The surface this binder covers on the UspA domain protein from Methanohalobium centres on a strand near the target's C terminus, flanked by largely hydrophobic helix and loop residues. The starting minibinder pairs its last strand with that target strand, with its helix on one side and its first strand on the other.

Target sequence: MVDKYNNILIATDGSENSKNAIQSGINLASKTGAKVYAVYVIHPVSVTTGRKGPDWVEAAREMMRDEGEKATNYIKKMGDEENLEVESVILEGDPGDEIVKFADKNDVDLIVMGTRGLSGIQRFMVGSVADKVVKHSNTEVLIVPS

Starting binder: SRSEIIYDLGDIIVDVDLRKGIITITDLSDNGKKSEYKLEMLGVDRDDPIAVVEAVLRMLDDMGINVDNVLILIRN

Modelled complex:
Amino acid sequence: MVDKYNNILIATDGSENSKNAIQSGINLASKTGAKVYAVYVIHPVSVTTGRKGPDWVEAAREMMRDEGEKATNYIKKMGDEENLEVESVILEGDPGDEIVKFADKNDVDLIVMGTRGLSGIQRFMVGSVADKVVKHSNTEVLIVPS
Amino acid sequence: SRSEIIYDLGDIIVDVDLRKGIITITDLSDNGKKSEYKLEMLGVDRDDPIAVVEAVLRMLDDMGINVDNVLILIRN
């Protein structure tokens, strides 16, 4: 028997470099019937850049939450077109740590990620989030260059 | 296997098996031709899987292989 993926995590940072990874993850989920977790992680607000008072910190977090909702809704719309079960997930913390932790807790068996959105040869350079996920994940990781 | 399902997604699939130390490149534009390499051939630290992936992609680019539709599967 051929094993299948049952639970696929598609990580997005909302940027254009995520789109190829999203398409590949949705295509794979469609072929396997896997549940999709569409995951965005809200970054911690920097002490030196966001410290204008509590209102500025909260405004920055709300901006990132709005961005995460847009990014995960994009994945959900693509999954809905393929009649997939898609759960939108917004996490908060260090992106690499949160992705690995979520994947372990939810029996994810494939993590799909993009690379940095740089042109030319630099597109082969994996960003710090993907580096941490590949190094620390207990599950398979599919890297989809932009 | 699960890696077989991924072979339907792109033109070139790079399967990195870190435990076996094997890289398998499948070229779907060339009738699914497979090439197998040992990780030690890259001269990079096997404990740095990202350096391995980047070295493979640079090797493909240097050989003139079209990397625009490359997908990289990393198995631990």
């Amino acid at each position: 028997m051929v094993d299948k993926y049952n639970n696929i995590l598609i990580a997005t940072d909302g940027s254009e470099n995520s789109k190829n990874a999203i398409q590949s993850g949705i295509n794979l989920a469609s072929k396997t019937g896997a549940k999709v977790y569409a995951v965005y992680v809200i970054h911690p607000v920097s002490v030196t850049t966001g410290r204008k008072g509590p209102d500025w910190v909260e405004a920055a977090r709300e901006m990132m939450r709005d961005e995460g909702e847009k990014a995960t809704n994009y994945i959900k719309k693509m999954g809905d077109e393929e009649n997939l079960e898609v759960e939108s997930v917004i996490l908060e913390g260090d992106p690499g740590d949160e992705i690995v932790k979520f994947a372990d807790k939810n029996d994810v068996d494939l993590i799909v990620m993009g690379t940095r959105g740089l042109s030319g040869i630099q597109r082969f350079m994996v960003g710090s989030v993907a580096d941490k996920v590949v190094k620390h994940s207990n599950t398979e990781v599919l890297i989809v260059p932009s | 296997s699960r890696s077989e399902i991924i072979y339907d997604l792109g033109d070139i699939i790079v399967d990195v098996d870190l435990r076996k130390g094997i890289i398998t490149i499948t070229d779907l534009s060339d009738n699914g031709k497979k090439s197998e390499y040992k990780l030690e051939m890259l001269g990079v630290d096997r404990d740095d899987p990202i350096a391995v992936v980047e070295a493979v992609l640079r090797m493909l680019d240097d050989m003139g292989i079209n990397v625009d539709n490359v997908l990289i599967l990393i198995r631990n």

Nothing here is measured in a lab: every structure and every effect is computed. Each design edits the best binder so far, the template, and is compared with it.

## Design 1: Leu73Ile + Ile74Leu

All told, the Leu73Ile + Ile74Leu variant is predicted to bind the target more weakly. Both positions sit in the binder's last strand. Leu74 keeps the contact with target Val134 and the backbone hydrogen bond to Val141, but Ile73 only grazes target Leu142, where leucine sat snugly. Branching near the backbone may suit 73 poorly, though the binder's helix also loses contacts.

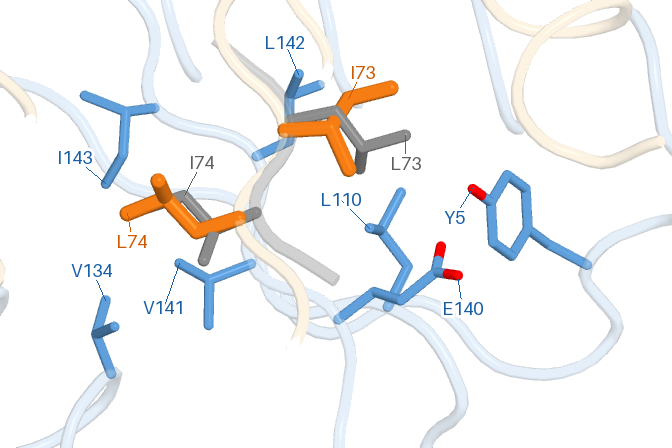
Leu73Ile + Ile74Leu near target Val134, Val141 and Leu142, with old side chains gray, new ones orange and target residues blue. The close-ups each come from a single predicted structure, whose polar contacts are dashed; a bond that most other predictions lack is treated as absent in the text.

## Design 2: Arg2Leu

With Arg2Leu, predicted binding comes out about equal to the template's. This N-terminal loop residue gives up its salt bridge to target Glu140 and settles against Tyr5, Leu28 and Leu142. The new hydrophobic contacts may offset the lost charge pair.

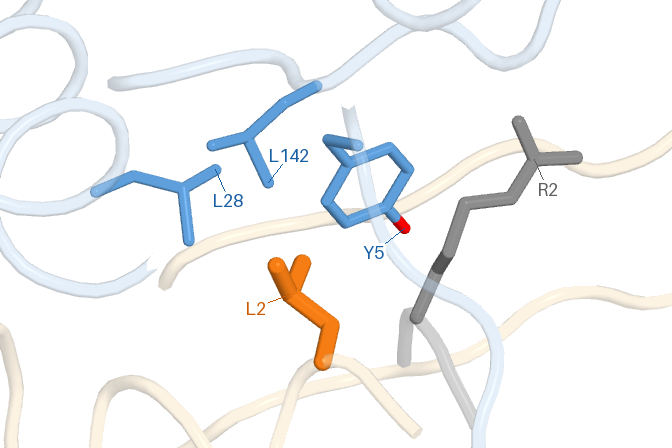
Arg2Leu near target Tyr5, Leu28 and Leu142, with the old binder laid onto the new pose.

## Design 3: Leu71Val + Leu73Val

Predicted affinity for Leu71Val + Leu73Val declines from the template's. In the last strand, binder residue 71 switches from target Val144 to Leu142, while Val73 hardly reaches the target. Shorter side chains probably fill this hydrophobic face less well, although the two edits cannot be separated.

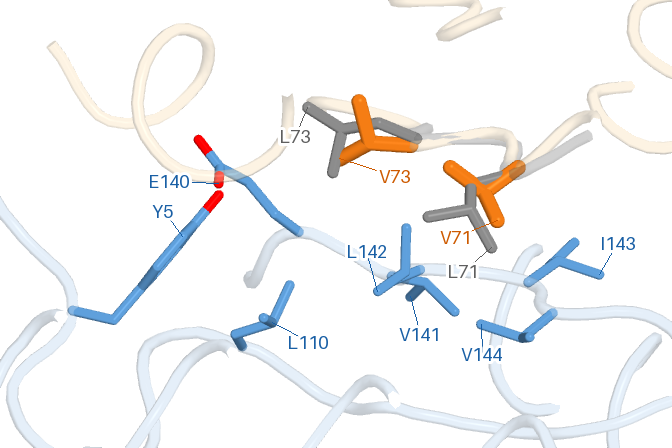
Leu71Val + Leu73Val beside target Leu142 and Val144.

## Design 4: Leu73Trp

Overall, the Leu73Trp variant is expected to bind more weakly. The indole keeps contact with target Leu142, adds Leu28 and Glu140, and hydrogen-bonds to Tyr5. Meanwhile binder Arg2 loses target Asp3, and binder Ile6 loses target Tyr5. The bulky ring may gain its contacts by crowding its neighbours.

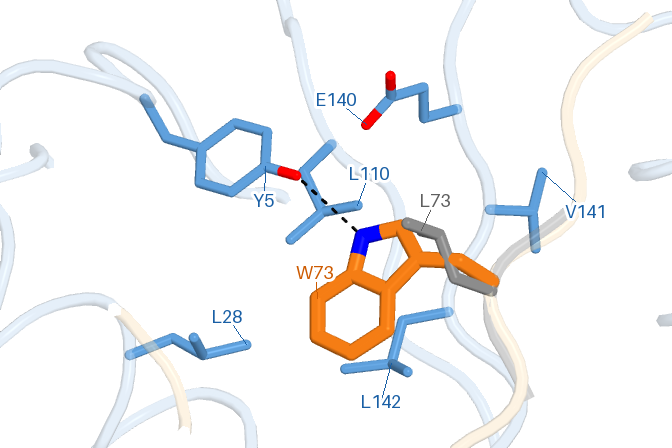
Leu73Trp among target Tyr5, Leu28, Glu140 and Leu142.

## Design 5: Ile50Val + Ile72Phe

With Ile50Val + Ile72Phe, modelled binding is roughly level with the template's. In the binder's helix, the shorter Val50 still meets target Val126 and Asp131 but no longer Val134. Phe72 preserves the backbone hydrogen bond to target Ile143, which needs no particular side chain.

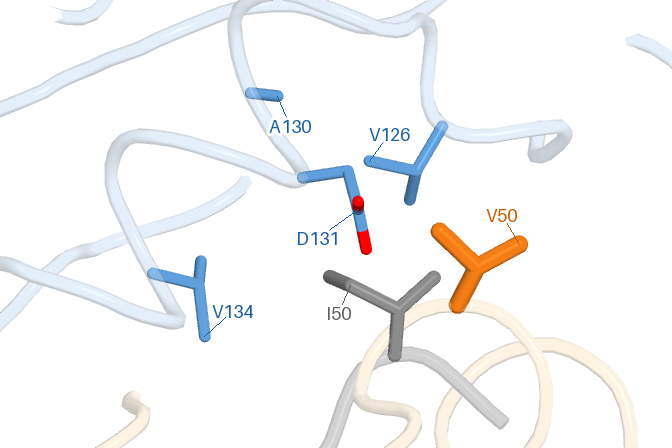
Ile50Val near target Val126, Asp131 and Val134.

## Design 6: Glu40Lys + Leu73Phe

Predicted affinity for Glu40Lys + Leu73Phe improves on the template's, and both edits carry forward. Binder loop residue 40 has no lasting target contact with either charge. Phe73 keeps target Leu142 and extends to Leu110 and Glu140. A flat, nonpolar ring filling this patch is the likelier cause, though this pair alone cannot establish that.

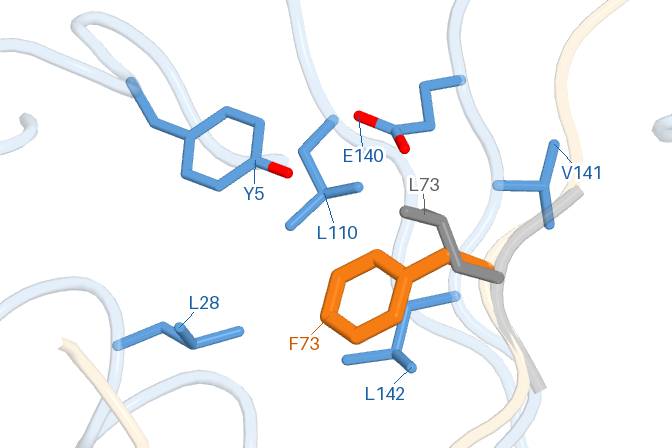
Leu73Phe beside target Leu110, Glu140 and Leu142.

## Design 7: Leu71Ala + Phe73Asn

All told, the Leu71Ala + Phe73Asn variant is predicted to bind far more weakly. In the template, binder Leu71 covers target Leu142 and Val144, and Phe73 covers Leu110, Glu140 and Leu142. The variant has no reliable placement, so its contacts cannot be read. A tiny side chain and a polar one presumably remove too much hydrophobic surface.

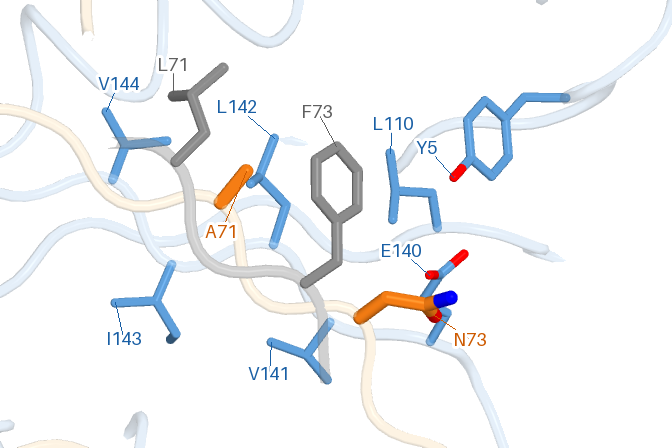
Leu71Ala + Phe73Asn laid onto the template's pose, near target Leu110, Leu142 and Val144.

## Design 8: Arg2Ser + Phe73Tyr

With Arg2Ser + Phe73Tyr, computed binding comes out weaker than the template's. Ser2 loses arginine's hydrogen bond to target Tyr5 and salt bridge to Glu140, with nothing in exchange. Tyr73 touches the same residues as phenylalanine but brings a hydroxyl to a mostly nonpolar site. Either edit could be responsible.

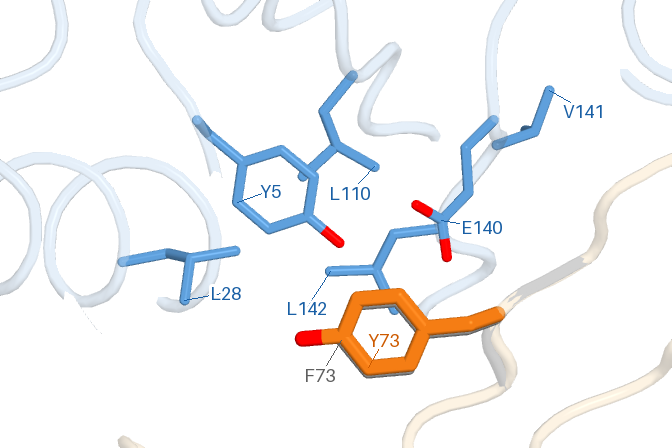
Phe73Tyr near target Leu110, Glu140 and Leu142.

## Design 9: Leu9Tyr + Asn76Asp

Predicted affinity for Leu9Tyr + Asn76Asp shows no real departure from the template's. Binder loop residue 9 leaves target Asn27 and Leu28 for Asn20, Gln23 and Ser24, hydrogen-bonding to Asn20. At the binder's C terminus, Asp76 loses a hydrogen bond to the backbone of target Val134. Gain and loss may cancel.

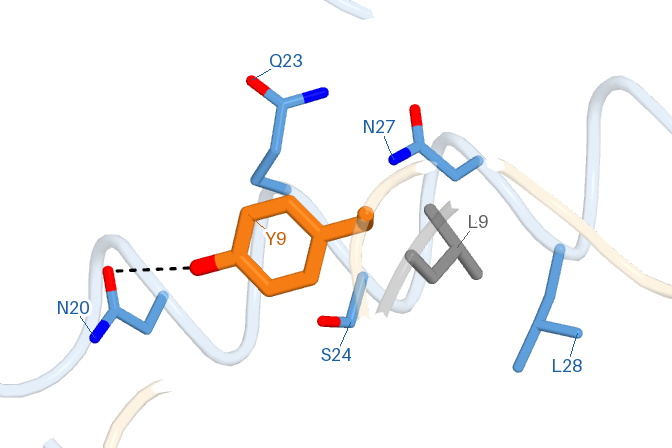
Leu9Tyr near target Asn20, Gln23, Ser24, Asn27 and Leu28.

## Design 10: Asp45Ser + Val67Ala

Taken together, Asp45Ser + Val67Ala is predicted to bind more strongly, and this design becomes the template. Both are binder loop positions. Residue 45 has no stable target contact before or after, while residue 67 withdraws from target Phe124 and merely brushes Arg123 and Pro145. These contacts do not explain the gain.

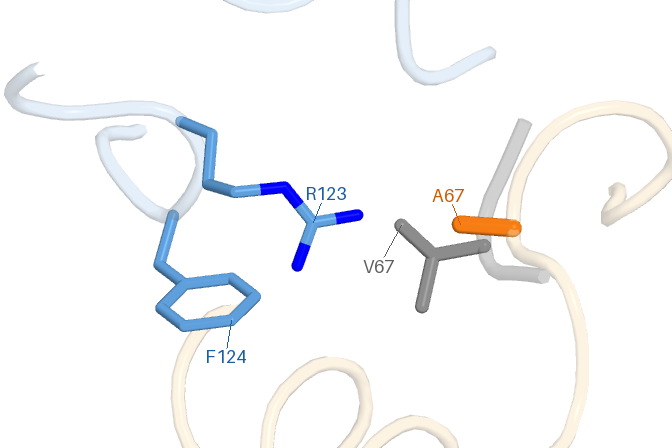
Val67Ala beside target Arg123 and Phe124.

## Design 11: Phe73Leu

With Phe73Leu, predicted binding comes out weaker than the template's. Leucine still meets target Glu140 and Leu142 but falls short of Leu110. Because binder Lys40 stays in place, this reversal isolates the phenylalanine's benefit, which plausibly comes from its longer reach.

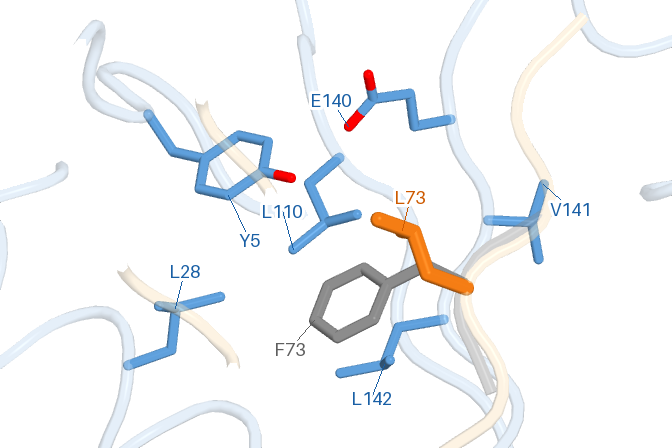
Phe73Leu near target Leu110, Glu140 and Leu142.

## Design 12: Arg2Tyr + Val53Ala

Expected affinity for Arg2Tyr + Val53Ala falls below the template's. Tyr2 rests against target Lys4 and Tyr5, without arginine's hydrogen bond or salt bridge. In the binder's helix, Ala53 loses target Val126, and nearby Pro49 and Ile50 also shed contacts. Lost polar bonds and a looser helix could each contribute.

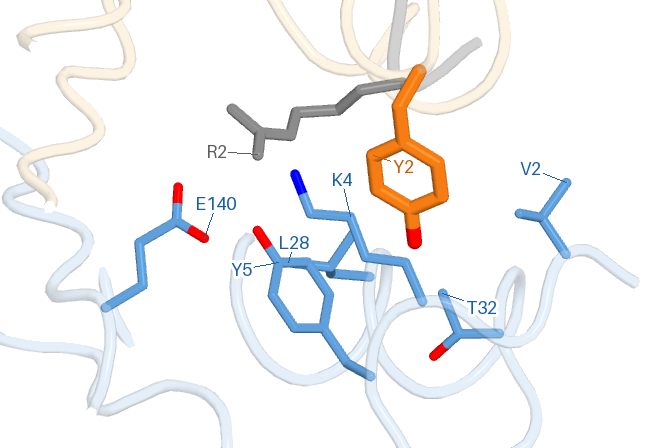
Arg2Tyr near target Lys4, Tyr5 and Glu140.

## Design 13: Leu57Tyr + Ala67Val

On balance, the Leu57Tyr + Ala67Val variant is predicted to bind no differently. The binder's helix keeps target Phe124 through Tyr57, which trades Pro145 for Thr115. Val67 regains contact with Phe124 too, but the added bulk brings no evident benefit.

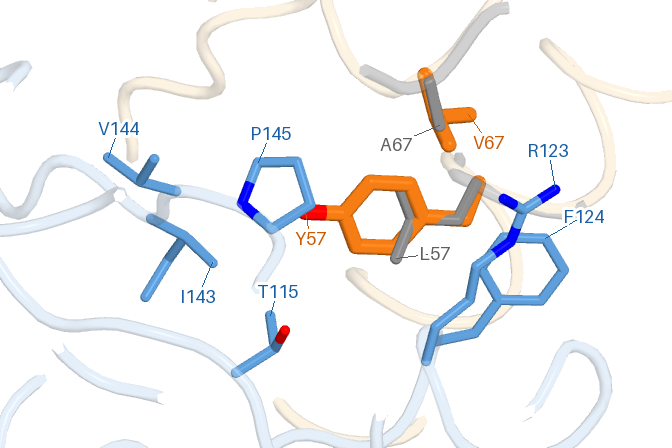
Leu57Tyr + Ala67Val around target Thr115, Phe124 and Pro145.

## Design 14: Tyr7Phe

With Tyr7Phe, predicted binding comes out far stronger, making this the new template. Neither ring at this position in the binder's first strand holds a contact with the target. Yet the pose shifts: binder Arg2 leaves target Tyr5 and Glu140 and hydrogen-bonds to the backbone of Val134, Ser137 and Thr139. Removing the hydroxyl seems to act indirectly, perhaps through the binder's own packing.

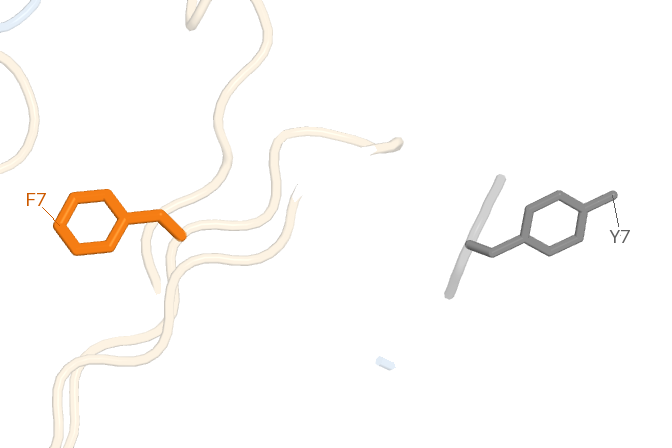
Tyr7Phe with the old binder laid onto the new pose and no target residue close enough to draw.

## Design 15: Ala67Arg + Arg75Ser

Predicted affinity for Ala67Arg + Arg75Ser drops far below the template's. Arg67 reaches target Leu118 and Pro145, while Ser75, in the last strand, loses the salt bridges to target Asp3 and Glu140. The pose shifts, and binder Arg2 loses its hydrogen bonds to the target backbone. Missing charge at 75, bulk at 67, or both may unseat the binder.

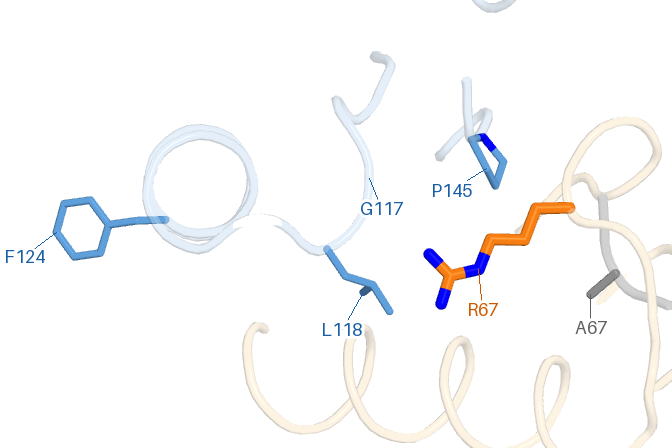
Ala67Arg near target Leu118, Phe124 and Pro145.

## Design 16: Asp8Glu + Ile72Asn

All told, the Asp8Glu + Ile72Asn variant is expected to bind far more weakly. Binder Asp8 only skims target Met1, and Glu8 makes no lasting contact. Asn72 keeps the backbone hydrogen bond to target Ile143 but loses the side-chain packing against it. A polar amide in this hydrophobic spot is the likelier culprit, though it is not tested alone.

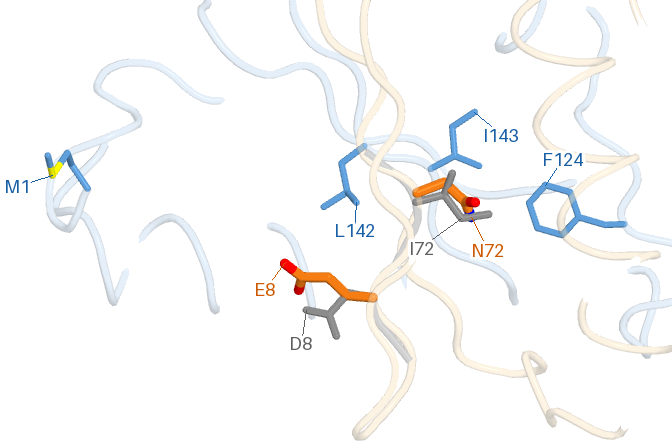
Asp8Glu + Ile72Asn near target Met1, Phe124 and Ile143.

## Design 17: Asp48Leu + Asp68Gln

With Asp48Leu + Asp68Gln, modelled binding comes out about equal to the template's. Leu48 gives up both a salt bridge to target Lys135 and a like-charge encounter with Asp131, which may cancel. Gln68 replaces a salt bridge to target Arg123 with a backbone hydrogen bond. These binder loop charges look dispensable, at least together.

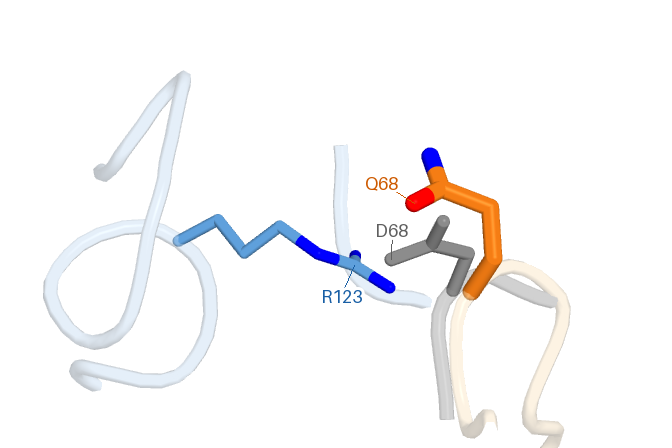
Asp68Gln beside target Arg123.

## Design 18: Arg75Lys

Predicted affinity for Arg75Lys stays near the template's. Lysine keeps the salt bridge to target Asp3 and still lies against Glu140, though it no longer pairs with that charge. A long, positive side chain appears sufficient here.

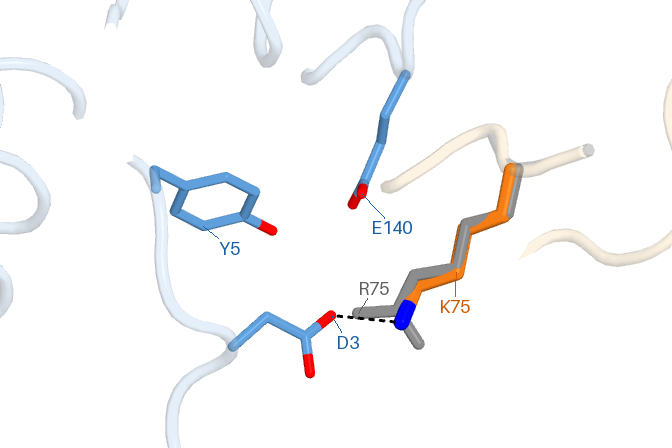
Arg75Lys near target Asp3, Tyr5 and Glu140.

## Design 19: Arg2Lys + Ala67Val

Overall, the Arg2Lys + Ala67Val variant is predicted to bind no differently. Lys2 still hydrogen-bonds to the backbone of target Ser137 and Thr139, and rests against Val134 instead of bonding to it. Val67 again meets target Phe124. Lysine seems able to do most of arginine's job.

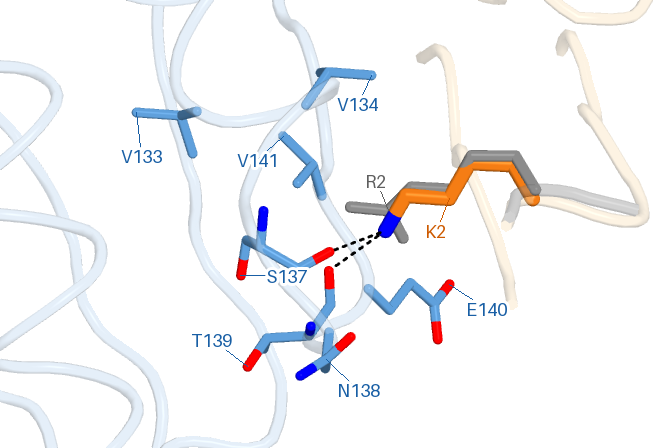
Arg2Lys near target Val134, Ser137 and Thr139.

## The best design

The best is design 14, carrying Tyr7Phe + Glu40Lys + Asp45Ser + Val67Ala + Leu73Phe. Its interface is confidently modelled, and it is predicted to bind far more strongly than the starting binder.

Final binder: SRSEIIFDLGDIIVDVDLRKGIITITDLSDNGKKSEYKLKMLGVSRDDPIAVVEAVLRMLDDMGINADNVLIFIRN

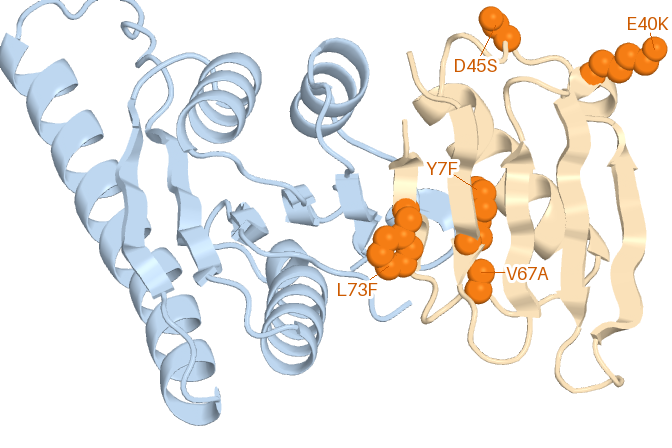
The final complex, with the target pale blue, the binder pale orange and side chains that differ from the start as orange spheres.

## What this target wants

The predictions favor a binder strand whose residues 72 and 74 pair by backbone hydrogen bonds with target Ile143 and Val141, and whose side chains from 71 to 74 are hydrophobic. Binder Leu71 covers target Val144, Ile72 meets Ile143, and Ile74 meets Val134. Position 73 does best with phenylalanine, which in the final pose contacts target Met1, Leu28 and Leu142. Leucine and tryptophan each fare worse there.

Around that core, the predictions favor long, positive side chains at binder position 2, bonding to the target backbone around Ser137, and at 75, facing target Asp3 and Glu140. The binder's helix supplies nonpolar Pro49, Ile50 and Leu57 for target Val134, Val126 and Phe124, with some latitude at 50 and 57. Phenylalanine is strongly favored over tyrosine at binder position 7, despite making no direct contact.

Avoid shrinking 71 and 73 or making 72 and 73 polar, and be wary of a bulky 67 combined with an uncharged 75. These warnings come from paired edits, so they say more about the combinations than about any single residue.